Researcher: The target is a universal stress protein family protein from Runella.

Target sequence: MATKTILIPTDFCVASLNTLKLALASHIDQPTRVVLIYAEYPDNSITELLFYSAENRIKALVTNEFKEALEIIKNRFEGKLLDISIELLTMNTNGYLNNYLDANKINEIYLPKTYQLKPAKNGFNPLPILKKAKVPVTEIDWGTDYKQSEQEQLIALFI

Starting minibinder: SSEEELREKERARAKNNRRVLKRILSKGDPNDEKFMLEAFKALRAFLEKYPEDKEVMKIFEKYLGRIKGLEEIYLAVRN

Folding the sequences together gives this model.
């Protein structure tokens, strides 16, 4: 059975993982690797550029609740979900994105239809370039599964 | 070896998910009917994967009686 690699944008809020849950539950029926992408320009500070590490930046952004949410999803989809990685997208151009997709062998992109990503400090909205990507793009409608509290968002990932 | 490492990862994930479930349930309002239905569904989903978990089964059984009555009323109103 062929492995598929998909890309989904995140803002490190638990809510943003609802797109991943719905994609795995309703749209995907094969072994799948997931790349969660966070769109952020590097800081302009000379000191921060000298010590910049994508790995350290991701560690600083990940919350305990986001980790818990990922563990719920990994448990729920254990037989289908092969891997989840978190990566940074540091340029807001279609050329850069399409090169990234080729280099990382991304097969498909899943986007939230209505959820607005909440970027931090140097974040940017990646949806315009993701919608025009050269791979298949699916916009997932969360419907009435919008949850207000983080606790409700976490419990919804079990069901 | 890698087999033992995989087993340890699976046990850790189950333990972590149980901990999260218990925390959510302890902070939820037991009189909130929507919360109670979601809690019941989450407990059921956990037990479908870990049917031998006695701790979670005991919690599920407490919720079962409450939810059956609410679920029947809810469905009757919606239909």
């Amino acid at each position: 059975m062929a492995t598929k690699t998909i890309l989904i944008p995140t803002d490190f809020c638990v809510a943003s993982l609802n797109t991943l849950k719905l994609a795995l539950a309703s749209h995907i029926d094969q072994p799948t690797r997931v790349v969660l992408i966070y769109a952020e320009y590097p800081d302009n500070s000379i000191t921060e550029l000298l010590f910049y590490s994508a790995e350290n930046r991701i560690k600083a952004l990940v919350t305990n609740e986001f980790k818990e949410a990922l563990e719920i999803i990994k448990n729920r989809f254990e037989g289908k979900l092969l891997d989840i990685s978190i990566e940074l997208l540091t340029m807001n151009t279609n050329g850069y994105l399409n090169n990234y997709l080729d280099a990382n062998k991304i097969n498909e992109i899943y986007l939230p239809k209505t959820y607005q990503l909440k970027p931090a400090k140097n974040g940017f909205n990646p949806l315009p370039i993701l919608k025009k990507a050269k791979v298949p793009v699916t916009e997932i409608d969360w419907g009435t599964d919008y949850k207000q509290s983080e606790q409700e968002q976490l419990i919804a990932l079990f069901i | 070896s890698s087999e033992e490492e995989l087993r340890e990862k699976e046990r850790a994930r189950a333990k972590n998910n149980r901990r999260v479930l218990k925390r959510i349930l302890s902070k939820g309002d037991p009189n909130d009917e929507k919360f109670m239905l979601e809690a019941f569904k989450a407990l059921r989903a956990f037990l479908e994967k870990y049917p031998e978990d006695k701790e979670v089964m005991k919690i599920f059984e407490k919720y079962l009686g409450r939810i059956k009555g609410l679920e029947e009323i809810y469905l009757a109103v919606r239909n």

Modeller: Nothing here is measured: all structures and effects on binding are computed predictions.

Researcher: Is the binder mutant Glu38 to Ala predicted to bind better, worse or the same as the start?

Modeller: About the same. Removing this acid from helix 2 leaves the binder as it began, without a reliable placement on the target.

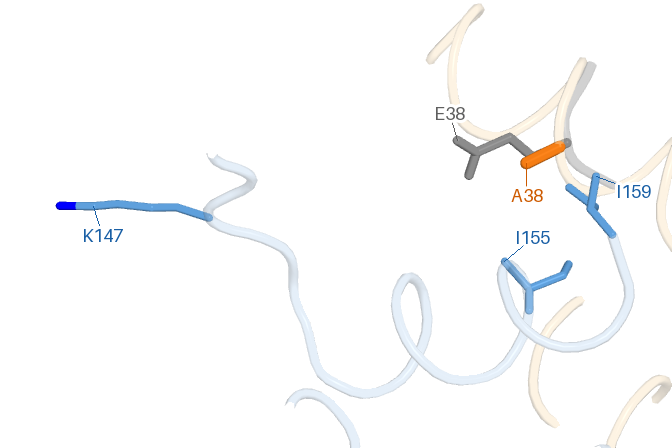
Glu38 to Ala with target Lys147, Ile155 and Ile159, showing the old side chain in gray, the new in orange and target residues in blue. Dashes in these pictures mark polar contacts in a single prediction; the text goes by what most predictions agree on, which may be fewer bonds.

Researcher: Might Asn17 to Leu with Leu21 to Glu be expected to bind more poorly?

Modeller: Yes, poorer binding is expected. Helix 1 trades a polar group for a hydrophobic one at 17, and the reverse at 21. Neither design docks convincingly, so contacts cannot say why.

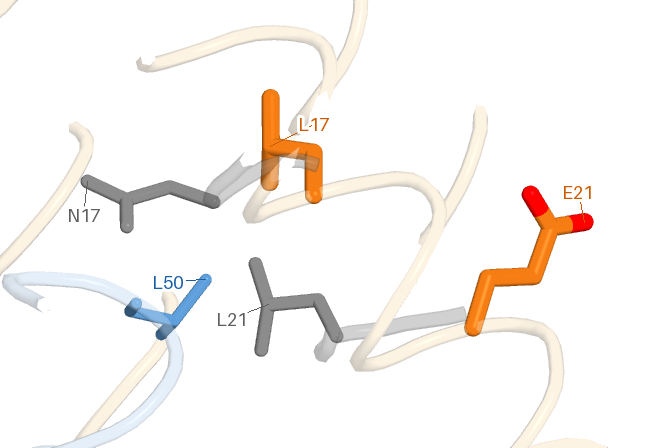
Asn17 to Leu and Leu21 to Glu with target Leu50, the old binder overlaid on the new pose.

Researcher: Briefly: Asn16 to Gln plus Leu21 to Ile, and binding?

Modeller: Predicted to impair it. Both helix 1 mutations are conservative, lengthening an amide and moving a branch, and the placement stays uncertain.

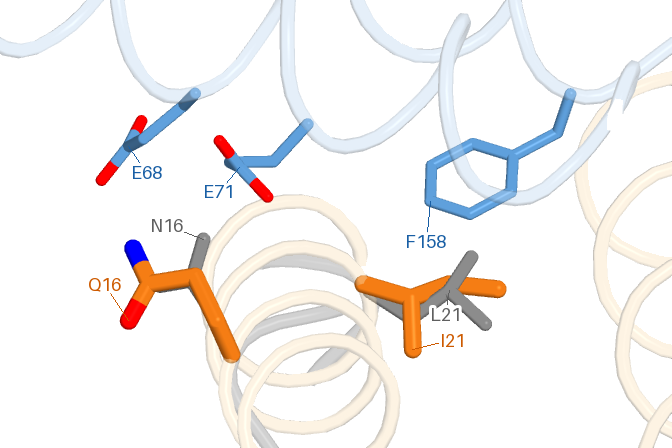
Asn16 to Gln and Leu21 to Ile with target Glu68, Glu71 and Phe158.

Researcher: How does Asn17 to Leu with Arg23 to Phe compare?

Modeller: Worse, by prediction. Making helix 1 more hydrophobic here yields no settled pose. Both mutants with Leu17 have fallen behind, but each has another mutation that could be responsible.

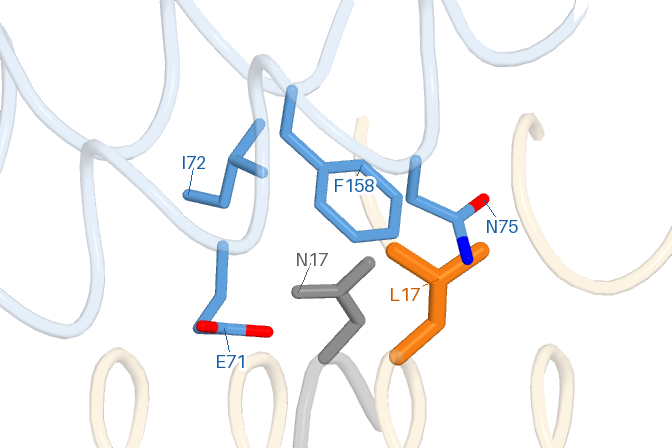
Asn17 to Leu with target Glu71, Ile72, Asn75 and Phe158.

Researcher: Might Arg19 to Met bind more poorly?

Modeller: Yes, that is the prediction. Helix 1 loses a positive charge, which could matter against an acidic surface, though there is no dependable pose to confirm it.

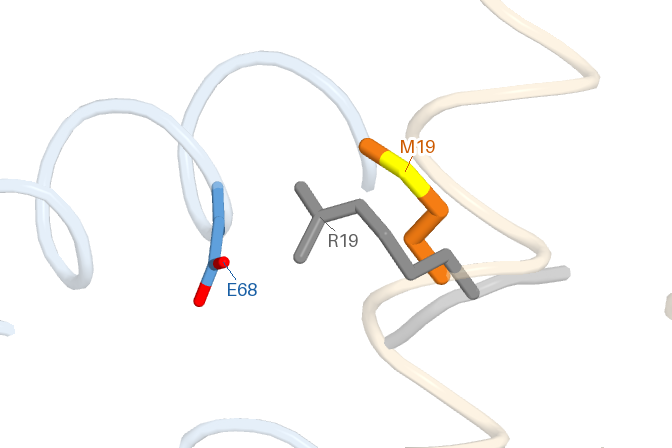
Arg19 to Met with target Glu68.

Researcher: Val20 to Ile, and binding?

Modeller: Predicted to improve it. The binder now docks clearly, with Ile20 of helix 1 resting against target Glu68 and Ile72. The extra carbon probably helps it reach that helix's nonpolar atoms. This mutant becomes the incumbent.

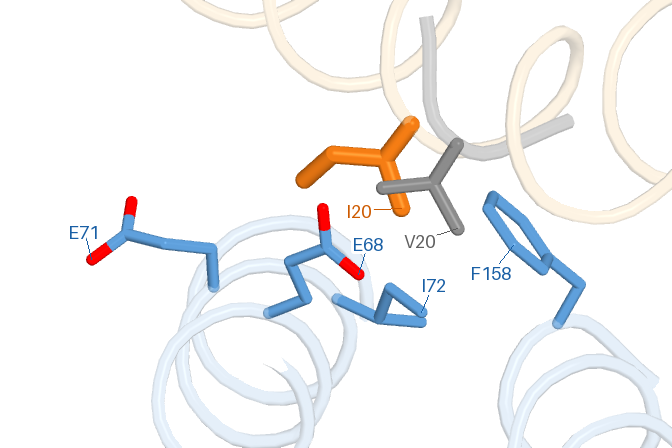
Val20 to Ile with target Glu68, Glu71, Ile72 and Phe158.

Researcher: Is Glu38 to Leu with Glu48 to Lys better, worse or the same as the incumbent?

Modeller: Far better, as modelled. Binder Glu38 sat near target Glu152, acid against acid. Leu38 instead nestles against target Glu152, Ile155 and Ile159, while binder Lys34 gains a salt bridge to Glu152. Position 48, also in helix 2, makes no lasting contact either way.

Replacing repulsion with hydrophobic contact is a plausible reason, though the two mutations are not separated. Ala38 also removed the charge without helping, but it is smaller and that design lacked Ile20. Both mutations carry forward.

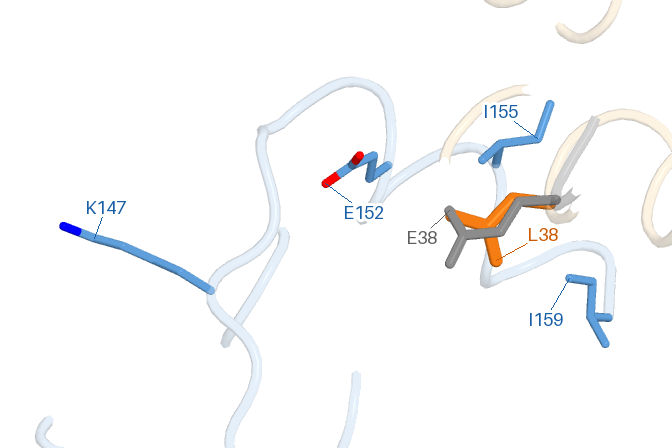
Glu38 to Leu with target Lys147, Glu152, Ile155 and Ile159.

Researcher: Might Ile20 to Arg, Leu25 to Ile, Leu38 to Ile and Ala45 to Gln together bind more poorly?

Modeller: Yes, far poorer binding is expected. The defined pose disappears. Binder Ile20 had lain against target Glu68, Glu71 and Ile72, and Leu38 against Glu152, Ile155 and Ile159. Binder Leu25 only grazed target Ile155, and Ala45 grazed Phe158. Putting a long, charged arginine at 20 and reshaping 38 may disrupt the packing, but no single mutation can be blamed.

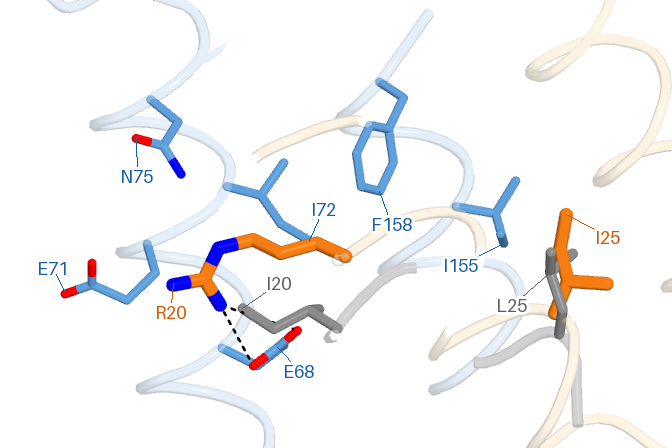
Ile20 to Arg and Leu25 to Ile with target Glu68, Glu71, Ile72, Asn75, Ile155 and Phe158.

Researcher: Briefly: Lys34 to Asn?

Modeller: Predicted to impair binding. Lys34 in helix 2 lies along target Glu152 and pairs with its charge. The shorter, neutral asparagine offers just a hydrogen bond, apparently a poorer substitute in this design.

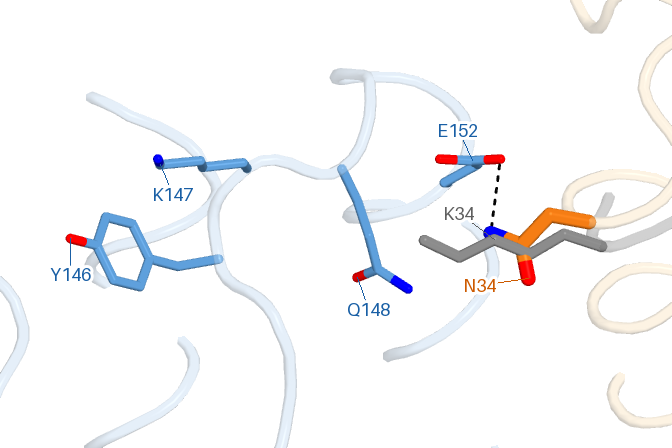
Lys34 to Asn with target Tyr146, Lys147, Gln148 and Glu152.

Researcher: Where does the mutant with Glu10 to Arg, Asn17 to Asp, Leu64 to Glu and Arg78 to Leu stand?

Modeller: It is predicted to bind better. Only position 17 holds a steady contact with the target. Asn17 leaned on target Asn75; Asp17 keeps that contact, adds a hydrogen bond to it and meets Phe158. Along helix 1, Asn16 gains a hydrogen bond and Arg19 a salt bridge to target Glu71, and Ile20 reaches Phe158. Meanwhile binder Lys49 loses its salt bridge to target Glu78, and Tyr50 its hydrogen bond to Asn75.

Helix 1 seems to seat more snugly, but the credit belongs to the set, which forms the new incumbent.

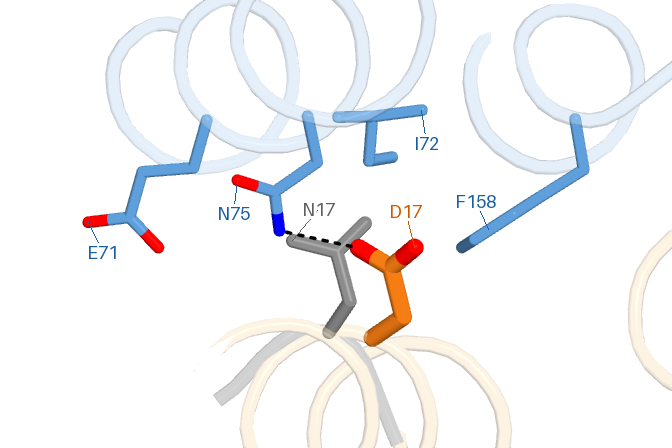
Asn17 to Asp with target Glu71, Ile72, Asn75 and Phe158.

Researcher: Might Lys34 to Asn with Ala76 to Leu bind more poorly?

Modeller: No; predicted binding is similar. The salt bridge to target Glu152 again gives way to a hydrogen bond, and binder Leu38 picks up contact with target Ile159. Position 76, in helix 4, stays out of the interface. The incumbent stands.

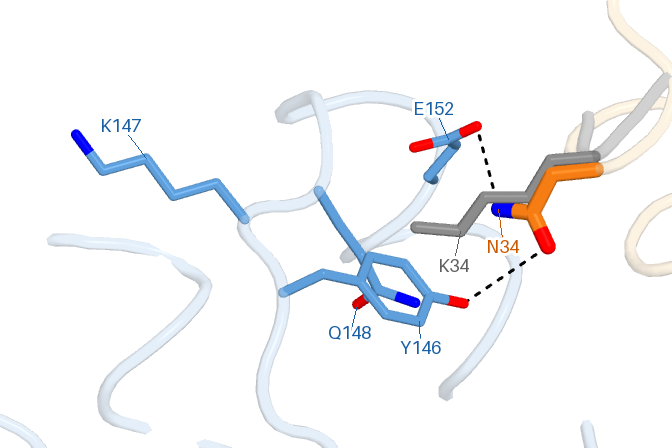
Lys34 to Asn with target Tyr146, Lys147, Gln148 and Glu152.

Researcher: And Ala76 to Leu alone?

Modeller: No appreciable effect is predicted. Neither side chain engages the target, so the added hydrophobic bulk has nothing there to cover.

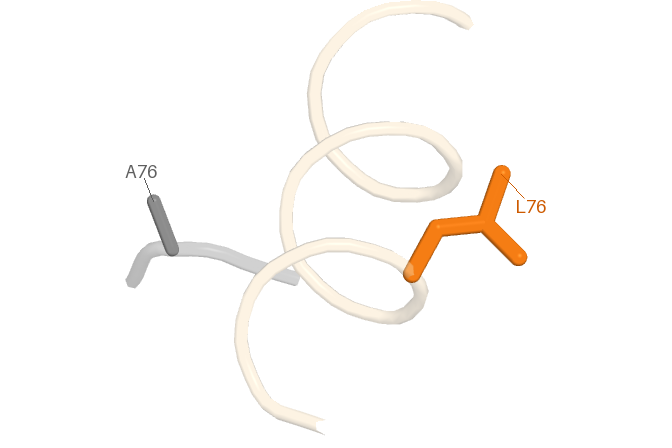
Ala76 to Leu, the old binder overlaid on the new pose, with no target residue near enough to draw.

Researcher: Is the binder's Glu71 to Asp better, worse or the same?

Modeller: About the same, by prediction. This shortens an acid in helix 4 while keeping its charge, and neither form has a stable partner on the target.

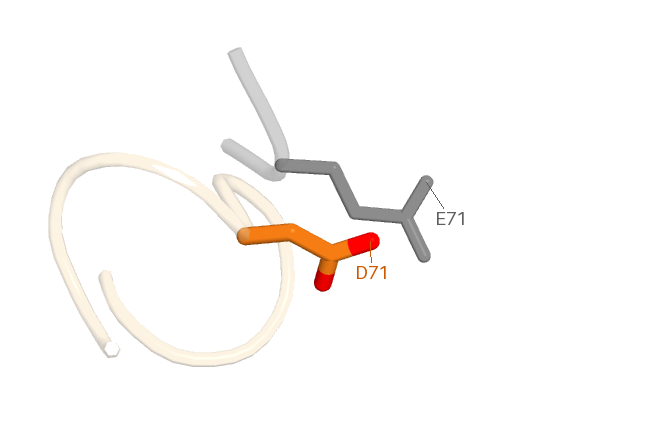
Binder Glu71 to Asp, with no target residue near enough to draw.

Researcher: Might Arg13 to Tyr, Lys27 to Thr, Ala45 to Met and Lys49 to Gln bind more poorly?

Modeller: Yes, much poorer binding is expected. In helix 1, Tyr13 still touches target Asn75 and Glu78 but loses arginine's salt bridge to Glu78. Thr27 hydrogen bonds to target Gln151 where lysine lay against it, and binder Ile24 loses contact with Gln151. In helix 2, Met45 only brushes target Phe158 and Ile159, little more than alanine did. Gln49 skims target Asn75, whose backbone lysine had hydrogen bonded.

Stripping positive charges from a binder facing so many glutamates is a likely cause, though the individual contributions are unresolved.

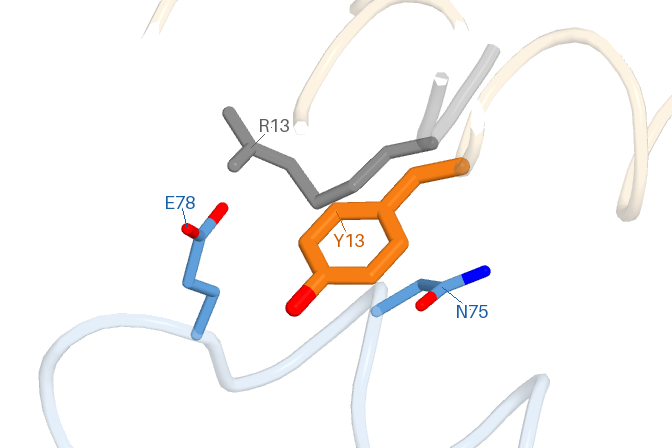
Arg13 to Tyr with target Asn75 and Glu78.

Researcher: Briefly: Lys34 to Asn alone, on this incumbent?

Modeller: Essentially no predicted effect. The same exchange of salt bridge for hydrogen bond at target Glu152 was costly earlier. Perhaps the added helix 1 contacts make the design less dependent on it. Lys34 stays.

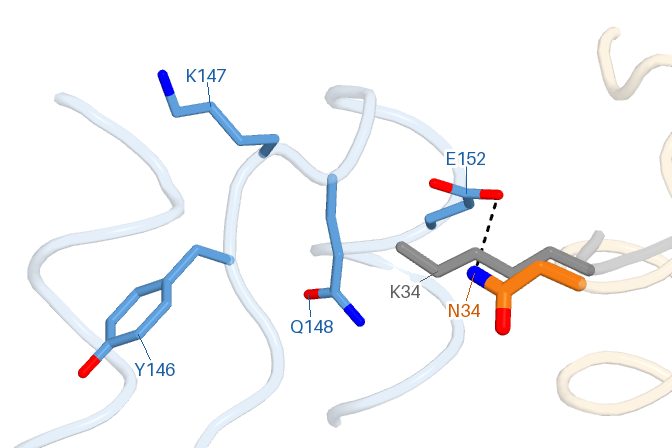
Lys34 to Asn with target Tyr146, Lys147, Gln148 and Glu152.

Researcher: How does Leu6 to Glu compare?

Modeller: About the same, as modelled. This position early in helix 1 is outside the interface with either residue. Binder Phe35 gains contact with target Glu152, to no evident benefit, so Leu6 stays.

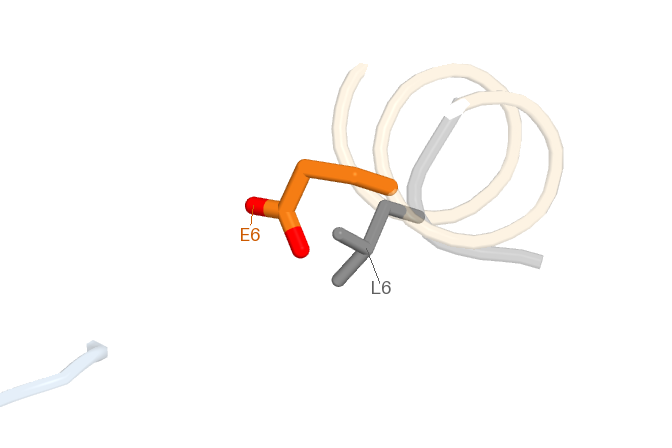
Leu6 to Glu, with no target residue near enough to draw.

Researcher: Might Asp32 to Phe bind more poorly?

Modeller: Yes, poorer binding is expected. Asp32, in the loop before helix 2, sits near the similarly charged target Glu152. Phenylalanine removes that pairing but finds no lasting contact. The contacts do not explain the decline; possibly aspartate supports the loop's shape.

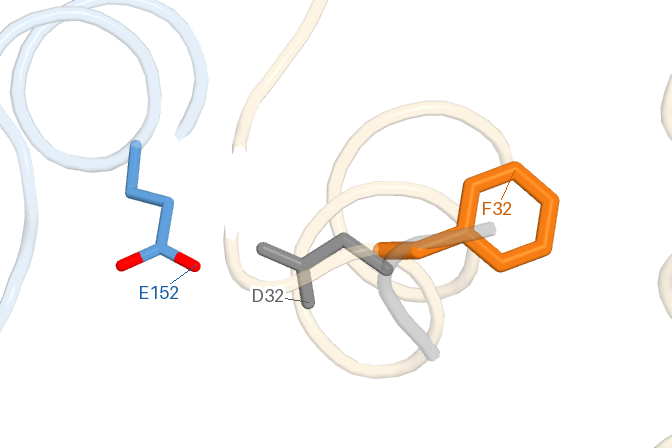
Asp32 to Phe with target Glu152.

Researcher: Which design is best overall?

Modeller: The incumbent carrying Glu10 to Arg, Asn17 to Asp, Val20 to Ile, Glu38 to Leu, Glu48 to Lys, Leu64 to Glu and Arg78 to Leu. It is predicted to bind far better than the start, with a confidently modelled interface.

Its sequence: SSEEELREKRRARAKNDRRILKRILSKGDPNDEKFMLLAFKALRAFLKKYPEDKEVMKIFEKYEGRIKGLEEIYLAVLN

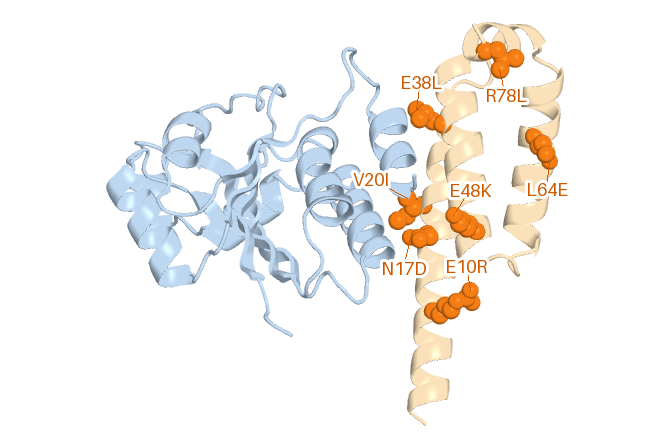
The whole final complex, target in pale blue and binder in pale orange, with side chains that differ from the start as orange spheres.

Researcher: What does this target want from a binder?

Modeller: The predictions favor a hydrophobic center on binder helices 1 and 2. Ile20, the one gain traced to a single mutation, meets target Ile72 and Phe158. Binder Leu21, Ile24, Phe35, Leu38 and small Ala42 gather around target Ile155.

Around that center, they favor long basic side chains facing the target's acids: binder Arg13 to Glu78, Arg19 to Glu71, Arg23 to Glu68 and Lys34 to Glu152, although asparagine can stand in at 34 in the best design. Hydrogen bonds complete the rim, from binder Asn16 to target Glu71, and from Asp17 and Lys49 to target Asn75.

They disfavor the combinations that put a charge at 20 or 21, leucine at 17, or neutral residues in place of several rim bases. An acid at 38 also looks unhelpful, yet not every acid near target Glu152 should go, since phenylalanine at 32 does worse than aspartate. Lone changes at binder 6, 71 and 76, away from the interface, offer no predicted gain.